The target was a DUF1579 domain-containing protein from Pseudoalteromonas.

Target sequence: MSAAELYPGAPAAASDYAFLIGNWQCRYEQLDPQGKTLFSAPCRWQAQYAFDHKMVVDDFSLLDAQGKVTYAGRTLRTFSLQDKRWHQVFLPVQMSATLNPFTGHRDKEGVHLKVEQRLPNGELQPARFRFNQISDNGFVWESSKQLEDGDKWYVDMRITAERGGE

Starting minibinder sequence: SMTIDEALEKIIDIVKEMVEEGEDPEDVAKELVEIYGPMAEMLLYNVVEYFAESDEEDAPEGKEGAEAVLRYIIRFLTGQ

Structure prediction before any mutation:
């Protein structure tokens, strides 16, 4: 769905998350700095428009082998004309989670998002999220964080998704 | 590779050993945060639930131990 089909006067970027709309079955991987899988799990991802296509709302759940939800949360996403970036926040169902708004943009390589995460010592650590390999029926989402030596990044989480799971 | 079910089983065993040996739950929490990052919190919520639902004789002690580890994990991740 193009931006013009979403709402009158929609900016071109309003359709940046159109690929995400629908129901996804996925696999979650937690990775160490060497790229070794620490654990994996099946997951579900569901995204929809809200408020006349002006907001994207998406739900994510991790499952165990029996299909029981082990982790879940909701992301709210809106595009700002003021700074020309997407603004989102993830709200997990667990009460103790940190609420860190994150921002970014889409280009032909994918959707690129950034956030600063609070460490236990109170310092802020840069993190990046990326949707890539976007197609009609698939995408990969990755989280990356900076190695302690400062110049290198590693992927600490990867989700591989395909359409399905009504 | 390891499934989330296998990861949970290992953490359950770590908590059981912690309780039996009298290990400090703060030290266990630090190790788990170093290994799993923010997902340590999710893993421990599920371990607490396991002990809460378990018929094992020492499940109440396991639950109490897992809750102590979880409180330290939350403190490390939130800066509280």
């Amino acid at each position: 769905m193009s931006a013009a089909e979403l709402y009158p006067g929609a900016p071109a970027a309003a359709s940046d998350y159109a690929f995400l709309i629908g129901n996804w079955q996925c696999r979650y991987e937690q990775l160490d700095p060497q790229g070794k899988t620490l654990f994996s799990a099946p997951c579900r991802w569901q995204a929809q428009y809200a408020f006349d296509h002006k907001m994207v709302v998406d739900d994510f759940s991790l499952l165990d082998a029996q299909g029981k939800v082990t982790y879940a949360g909701r992301t709210l996403r809106t595009f700002s004309l003021q700074d020309k970036r997407w603004h989102q926040v993830f709200l997990p169902v667990q009460m103790s989670a940190t609420l860190n708004p994150f921002t970014g943009h889409r280009d032909k390589e994918g959707v690129h998002l950034k956030v600063e995460q609070r460490l236990p010592n109170g310092e802020l650590q840069p993190a990046r999220f990326r949707f890539n390999q976007i197609s009609d029926n698939g995408f990969v989402w990755e989280s990356s964080k900076q190695l302690e030596d400062g110049d290198k990044w590693y992927v600490d989480m990867r989700i591989t998704a395909e359409r399905g799971g009504e | 590779s390891m499934t989330i079910d296998e990861a949970l089983e290992k953490i359950i065993d770590i908590v059981k050993e912690m309780v039996e040996e009298g290990e400090d739950p703060e030290d266990v929490a630090k190790e788990l945060v170093e290994i799993y990052g923010p997902m340590a919190e999710m893993l421990l919520y599920n371990v607490v639930e396991y002990f809460a639902e378990s018929d094992e004789e020492d499940a109440p002690e396991g639950k109490e131990g897992a809750e102590a580890v979880l409180r330290y994990i939350i403190r490390f991740l939130t800066g509280q």

Every structure and every conclusion about binding given here came from computational prediction rather than measurement.

The first mutant, E41P, was computed to be highly unfavorable relative to the parent sequence, meaning the best design so far. In the binder's third helix, E41 had formed a hydrogen bond with target S96. With proline there, the complex could not be modelled reliably. Proline cannot reproduce that side-chain bond and lacks the backbone NH that a helix relies on, so either defect may have contributed.

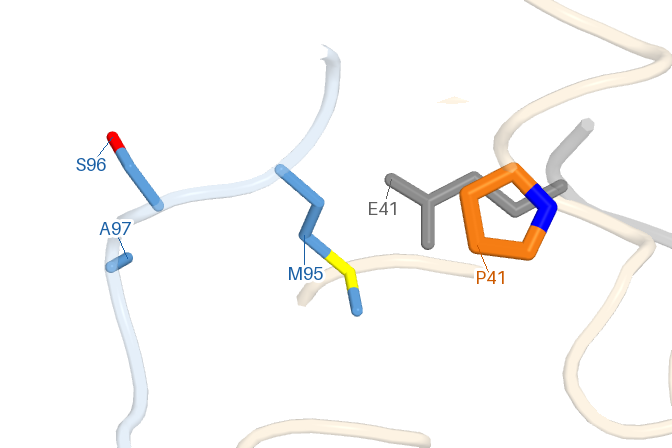
E41P is shown near target M95, S96 and A97, with the old side chain in gray, the new one in orange and target residues in blue. Only one of the repeated predictions is pictured each time, with dashes for its possible hydrogen bonds; the text follows the consensus of the predictions, so the two can differ.

E41R also ranked far worse than the parent sequence, and the binder's placement was uncertain. Arginine is well suited to helices, but it replaces a negatively charged hydrogen-bond acceptor with a longer, positively charged donor. This suggested that the site at target S96 needed more than a polar residue compatible with the helix.

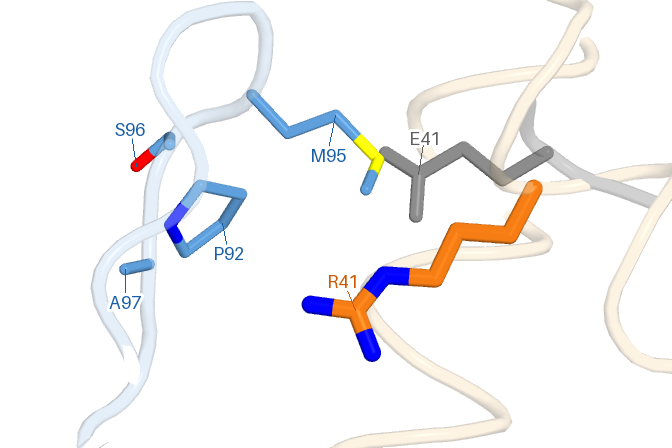
E41R is shown with target P92, M95, S96 and A97.

E41D brought a large predicted loss, again without a dependable model of the complex. Aspartate retains the carboxylate but is one methylene shorter and less favorable within a helix. Charge alone was therefore insufficient, and the reach of glutamate toward target S96 probably mattered too.

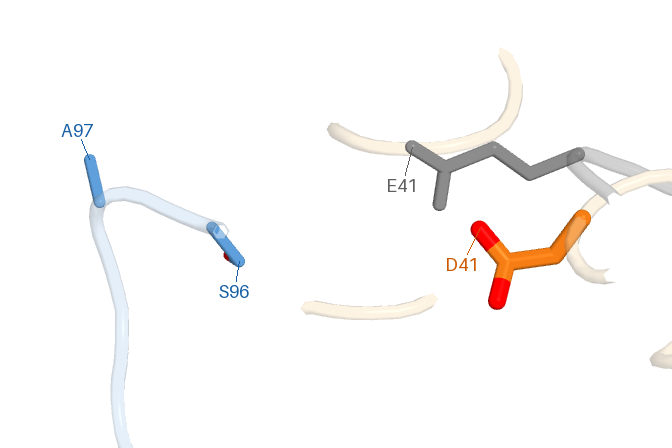
E41D is shown beside target S96 and A97.

M39T, also in the third helix, ranked worse. The binder's methionine had rested against target Y28, Q30, Y71 and M157. Threonine formed a hydrogen bond to target Y28 and touched target F39, but gave up the original packing. Elsewhere, binder Y36 lost its backbone hydrogen bond to target Q30, and binder I74 lost contact with target S96. A new polar bond apparently could not compensate for removing a long, flexible side chain from this largely hydrophobic site.

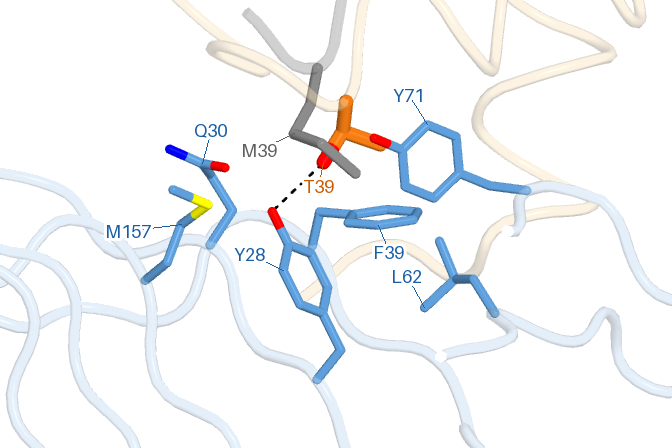
M39T is shown among target Y28, Q30, F39, L62, Y71 and M157.

T3D, in the binder's N-terminal loop, was computed to be strongly unfavorable. Threonine had only grazed target F39 and S40, yet the mutant had no trustworthy docked structure. Such light contact did not explain the result. One possibility is that aspartate disturbed the local backbone, since the flanking binder residues M2 and I4 both made main-chain hydrogen bonds with target S40.

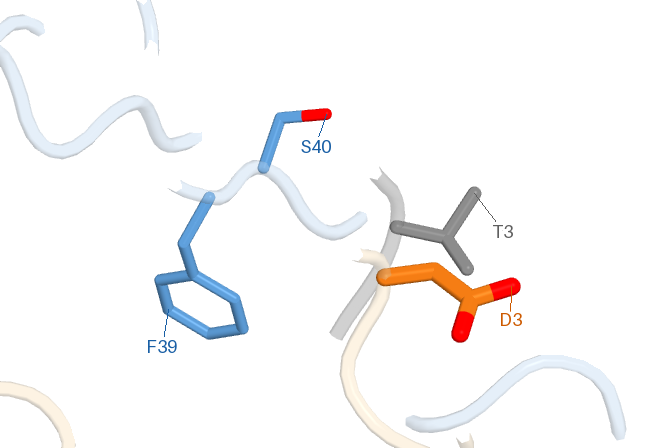
T3D is shown next to target F39 and S40.

A large predicted loss followed the substitution M42N. From the third helix, binder M42 had lain against target T70 and Y71, whereas the asparagine mutant could not be positioned with confidence. A short, polar amide is a poor replacement for a thioether chain against an aromatic ring, and the loss of that nonpolar contact was a likely cause.

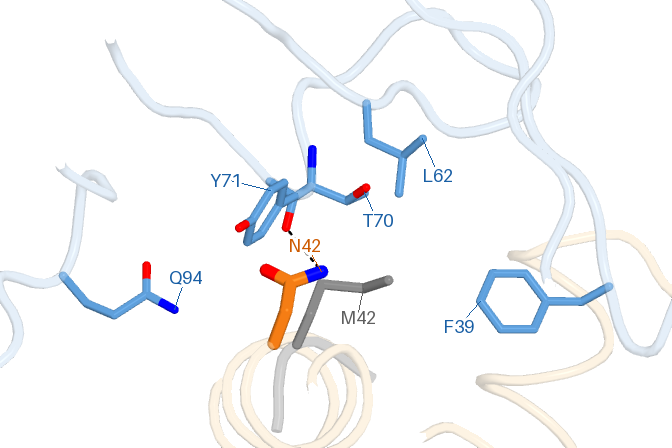
M42N is shown with target F39, L62, T70, Y71 and Q94.

M42L ranked worse than the parent sequence. Leucine maintained contact with target Y71 but no longer packed against T70, and binder I74 lost its contact with target S96. Hydrophobic character seemed to preserve part of the interaction, although branched leucine may have been unable to adopt the shape of the more flexible methionine.

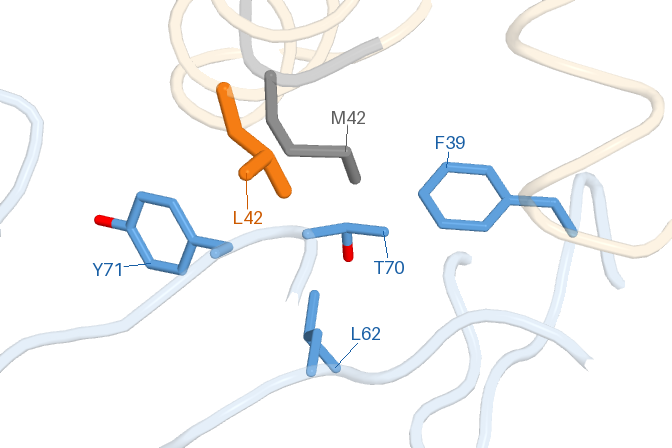
M42L is shown with target F39, L62, T70 and Y71.

L77E, in the binder's fourth helix, was computed to be very unfavorable. Leucine had made only marginal contact with target T98 and R118. Although glutamate might in principle pair with that arginine, no reliable binding arrangement emerged. The interface contacts offered little explanation, and the charge may instead have disrupted the binder's own hydrophobic packing.

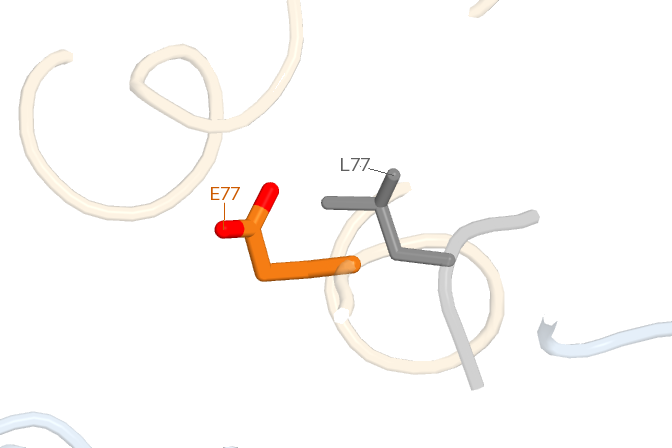
L77E is shown alone, with no target residue close enough to be drawn.

The M39N mutant ranked far worse, and its position on the target was unresolved. Like threonine, asparagine is shorter and more polar than methionine. The two results together suggested that the site formed by target Y28, Q30, Y71 and M157 favored a side chain able to reach in and cover nonpolar surface.

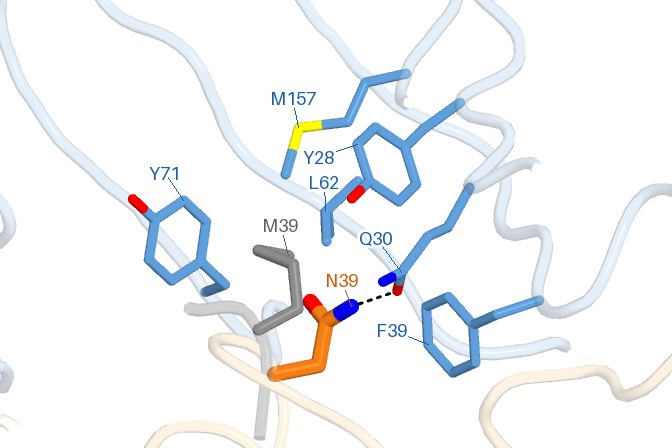
M39N is shown among target Y28, Q30, F39, L62, Y71 and M157.

M42Q produced a large predicted loss and no credible bound structure. Glutamine approximates the length and flexibility of methionine but ends in a polar amide. Length alone thus appeared inadequate against target T70 and Y71, possibly because burying an amide costs hydrogen bonds to water.

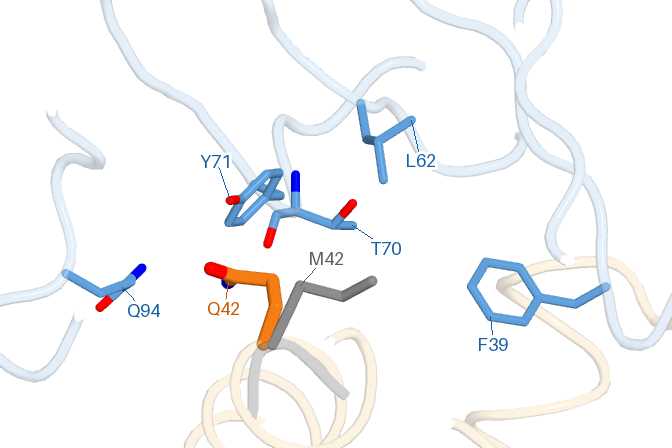
M42Q is shown laid onto the earlier design's pose, near target F39, L62, T70, Y71 and Q94.

T78I, in the fourth helix, was computed to be highly unfavorable. The binder's threonine had sat in light contact with target S96, T98 and R118, and the mutant could not be placed reliably. Isoleucine removes a hydroxyl and adds nonpolar bulk, which may have suited these polar neighbors poorly, but the original contacts were too slight to establish a cause.

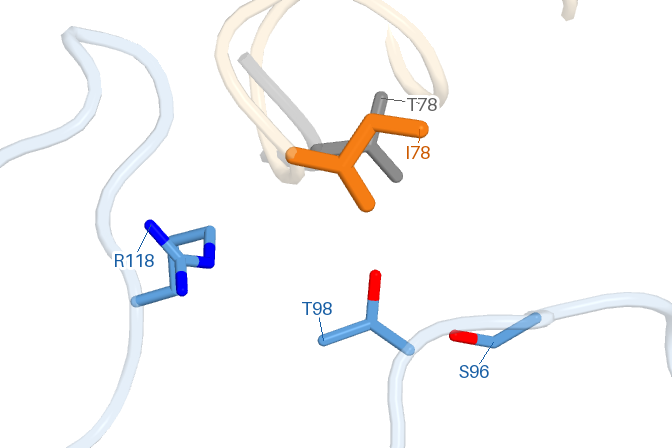
T78I is shown near target S96, T98 and R118.

P38Q, in the early part of the third helix, gave a predicted gain. Proline had made no consistent contact with the target, and glutamine only brushed target Q117. That contact seemed too small to account for the improvement. Replacing the rigid proline may have let the helix settle differently, just ahead of binder M39, E41 and M42. The P38Q mutant became the parent sequence.

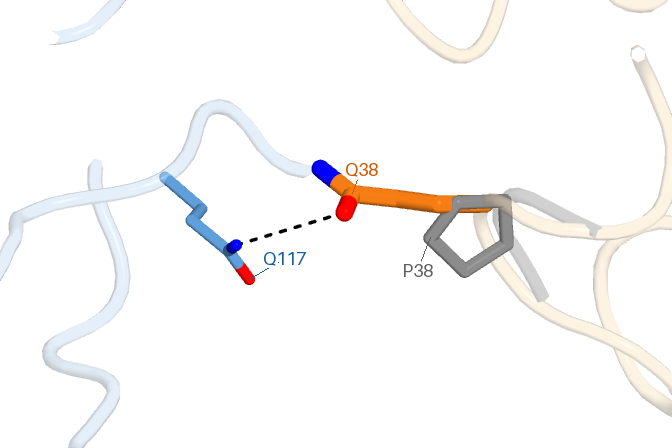
P38Q is shown beside target Q117.

On this background, E41K ranked far worse. In the new parent sequence, binder E41 lay against target M95 and formed hydrogen bonds with both the backbone and the side chain of target S96. Lysine kept the M95 contact, presumably through its aliphatic stem, but lost the hydrogen bonding. Together with the proline, arginine and aspartate mutants, this pointed to a need for an acceptor held at the distance glutamate provides.

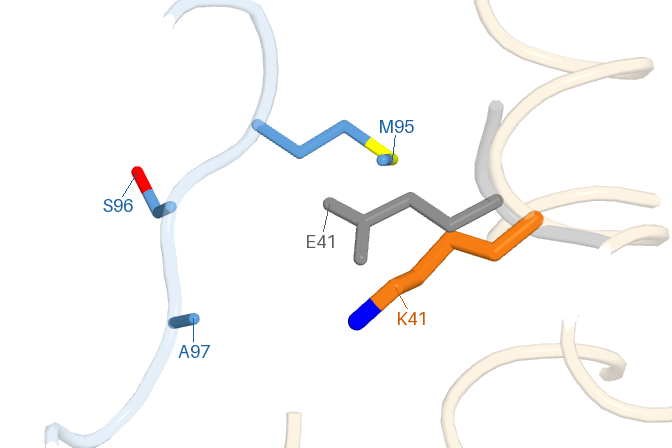
E41K is shown with target M95, S96 and A97.

M42H was computed to be strongly unfavorable. Binder M42 now contacted target Y71 and M95, and histidine left the complex without a well-determined arrangement. An imidazole can stack against tyrosine, but it is rigid and polar. All the substitutions at this position were consistent with a preference for a side chain that is both nonpolar and flexible.

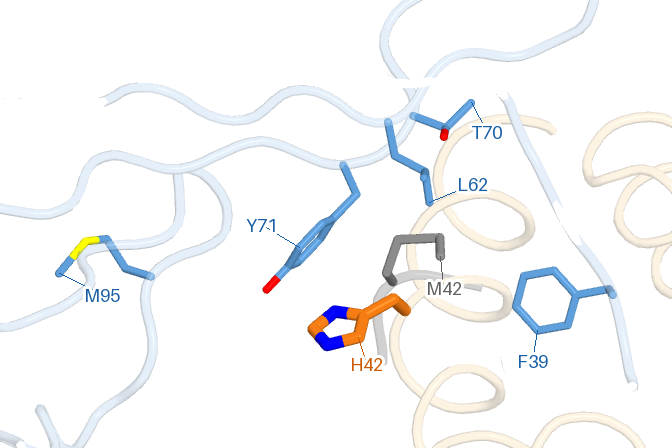
M42H is shown among target F39, L62, T70, Y71 and M95.

M2P, in the N-terminal loop, ranked better than the parent sequence. Binder M2 had touched target L38 and made a main-chain hydrogen bond with target S40. Proline gave up the L38 contact but retained the bond, as its carbonyl can still act as an acceptor. Farther away, binder Y45 gained a hydrogen bond to target Q94. Proline may have stiffened the loop in a shape suited to pairing with the target strand, although the new Y45 bond could also have contributed. The substitution was carried forward, so the parent sequence became M2P/P38Q.

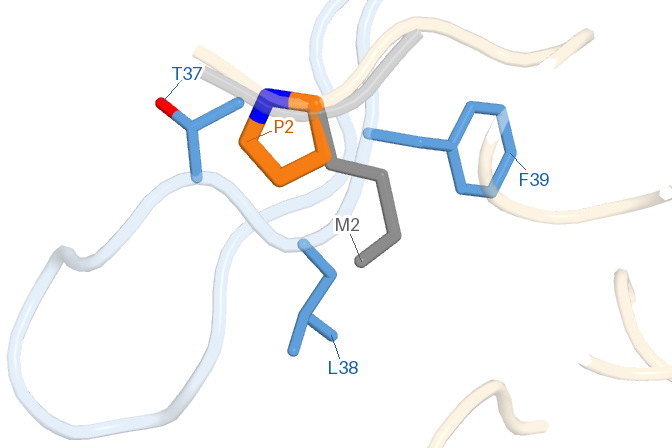
M2P is shown alongside target T37, L38 and F39.

I4W, at the start of the first helix, led to a large predicted loss. Binder I4 had nestled against target F39, A41, D64 and T70 while its backbone bonded to target S40. Tryptophan retained these interactions except for the contact with A41. The size of the loss was not obvious from that change alone, but the bulky indole may have fitted poorly into a space suited to a smaller aliphatic group.

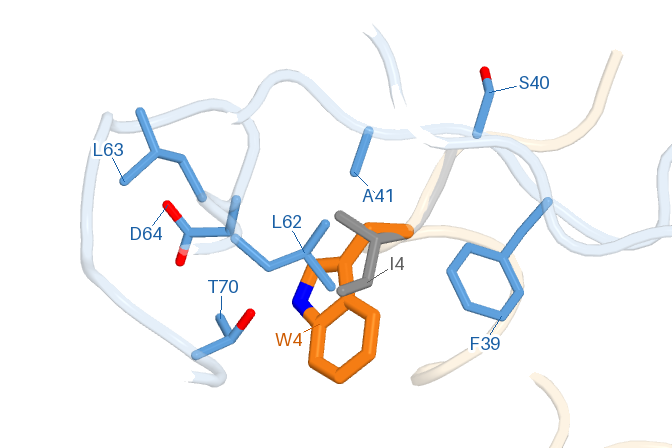
I4W is shown with target F39, S40, A41, L62, L63, D64 and T70.

The I4L mutant ranked about the same as the parent sequence. Leucine preserved the backbone bond to target S40 and the packing against F39, A41 and T70, while exchanging contact with D64 for contact with L62. In view of the tryptophan result, size seemed to matter more here than the position of the branch. Isoleucine was retained.

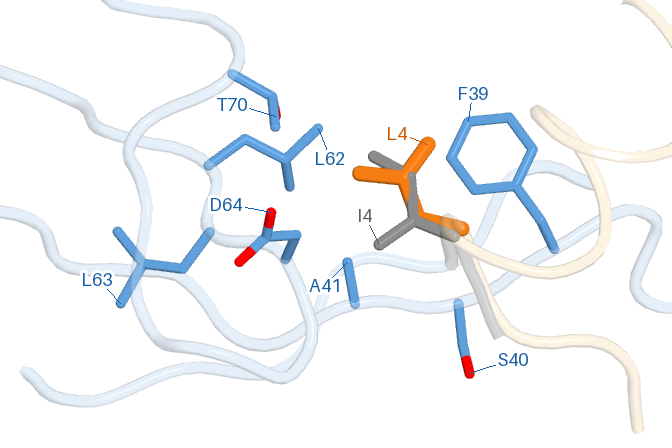
I4L is shown with target F39, S40, A41, L62, L63, D64 and T70.

V48A, in the third helix, was computed to be essentially neutral. Neither valine nor alanine made persistent contact with the target, so the smaller side chain presumably cost the interface little. The parent sequence was left unchanged.

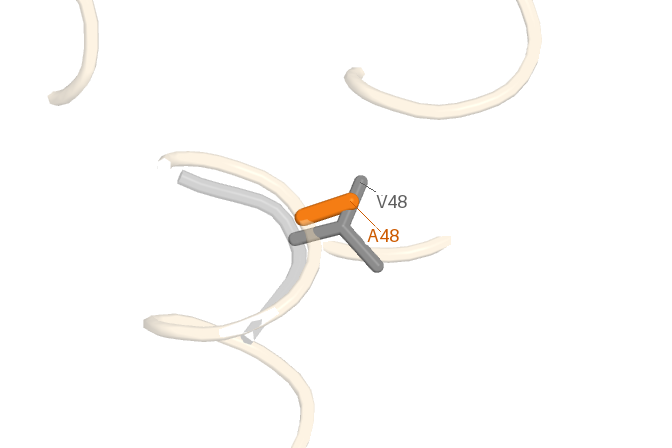
V48A is shown alone, as no target residue lies close enough to be drawn.

The best design overall was M2P/P38Q. It ranked far better than the starting minibinder, and its interface was predicted with confidence.

Final sequence: SPTIDEALEKIIDIVKEMVEEGEDPEDVAKELVEIYGQMAEMLLYNVVEYFAESDEEDAPEGKEGAEAVLRYIIRFLTGQ

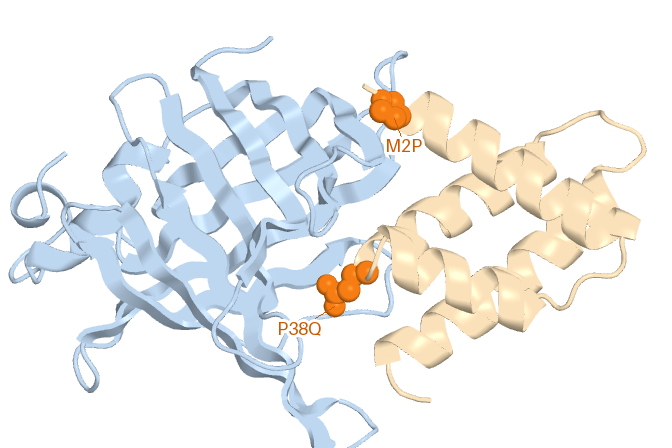
The final complex is shown with the target in pale blue, the binder in pale orange and the side chains changed by M2P/P38Q as orange spheres.

For this target, the predictions favored an interface centered on the binder's third helix. They preferred long, flexible, nonpolar methionines at binder position 39, against target Y28, Q30, Y71 and M157, and at position 42, against T70 and Y71. They preferred glutamate at position 41, where it hydrogen-bonded to target S96 and the backbone of S96 and A97. In the final model, binder Y45 and N46 added hydrogen bonds to target Q94 and the T70 backbone, and binder E49 formed a salt bridge with target K68, though these positions were not varied.

At the binder's N-terminus, the predictions favored main-chain pairing with target S40, proline at position 2, and isoleucine or leucine at position 4 against target F39 and A41. Glutamine was preferred to proline at position 38, while position 48 tolerated alanine. The changes to avoid, by these computations, were shorter or polar residues at 39, polar or branched ones at 42, proline, aspartate or a positive charge at 41, and tryptophan at 4. T3D, L77E and T78I were also strongly disfavored, so light contact with the target did not mean that a position could be changed freely.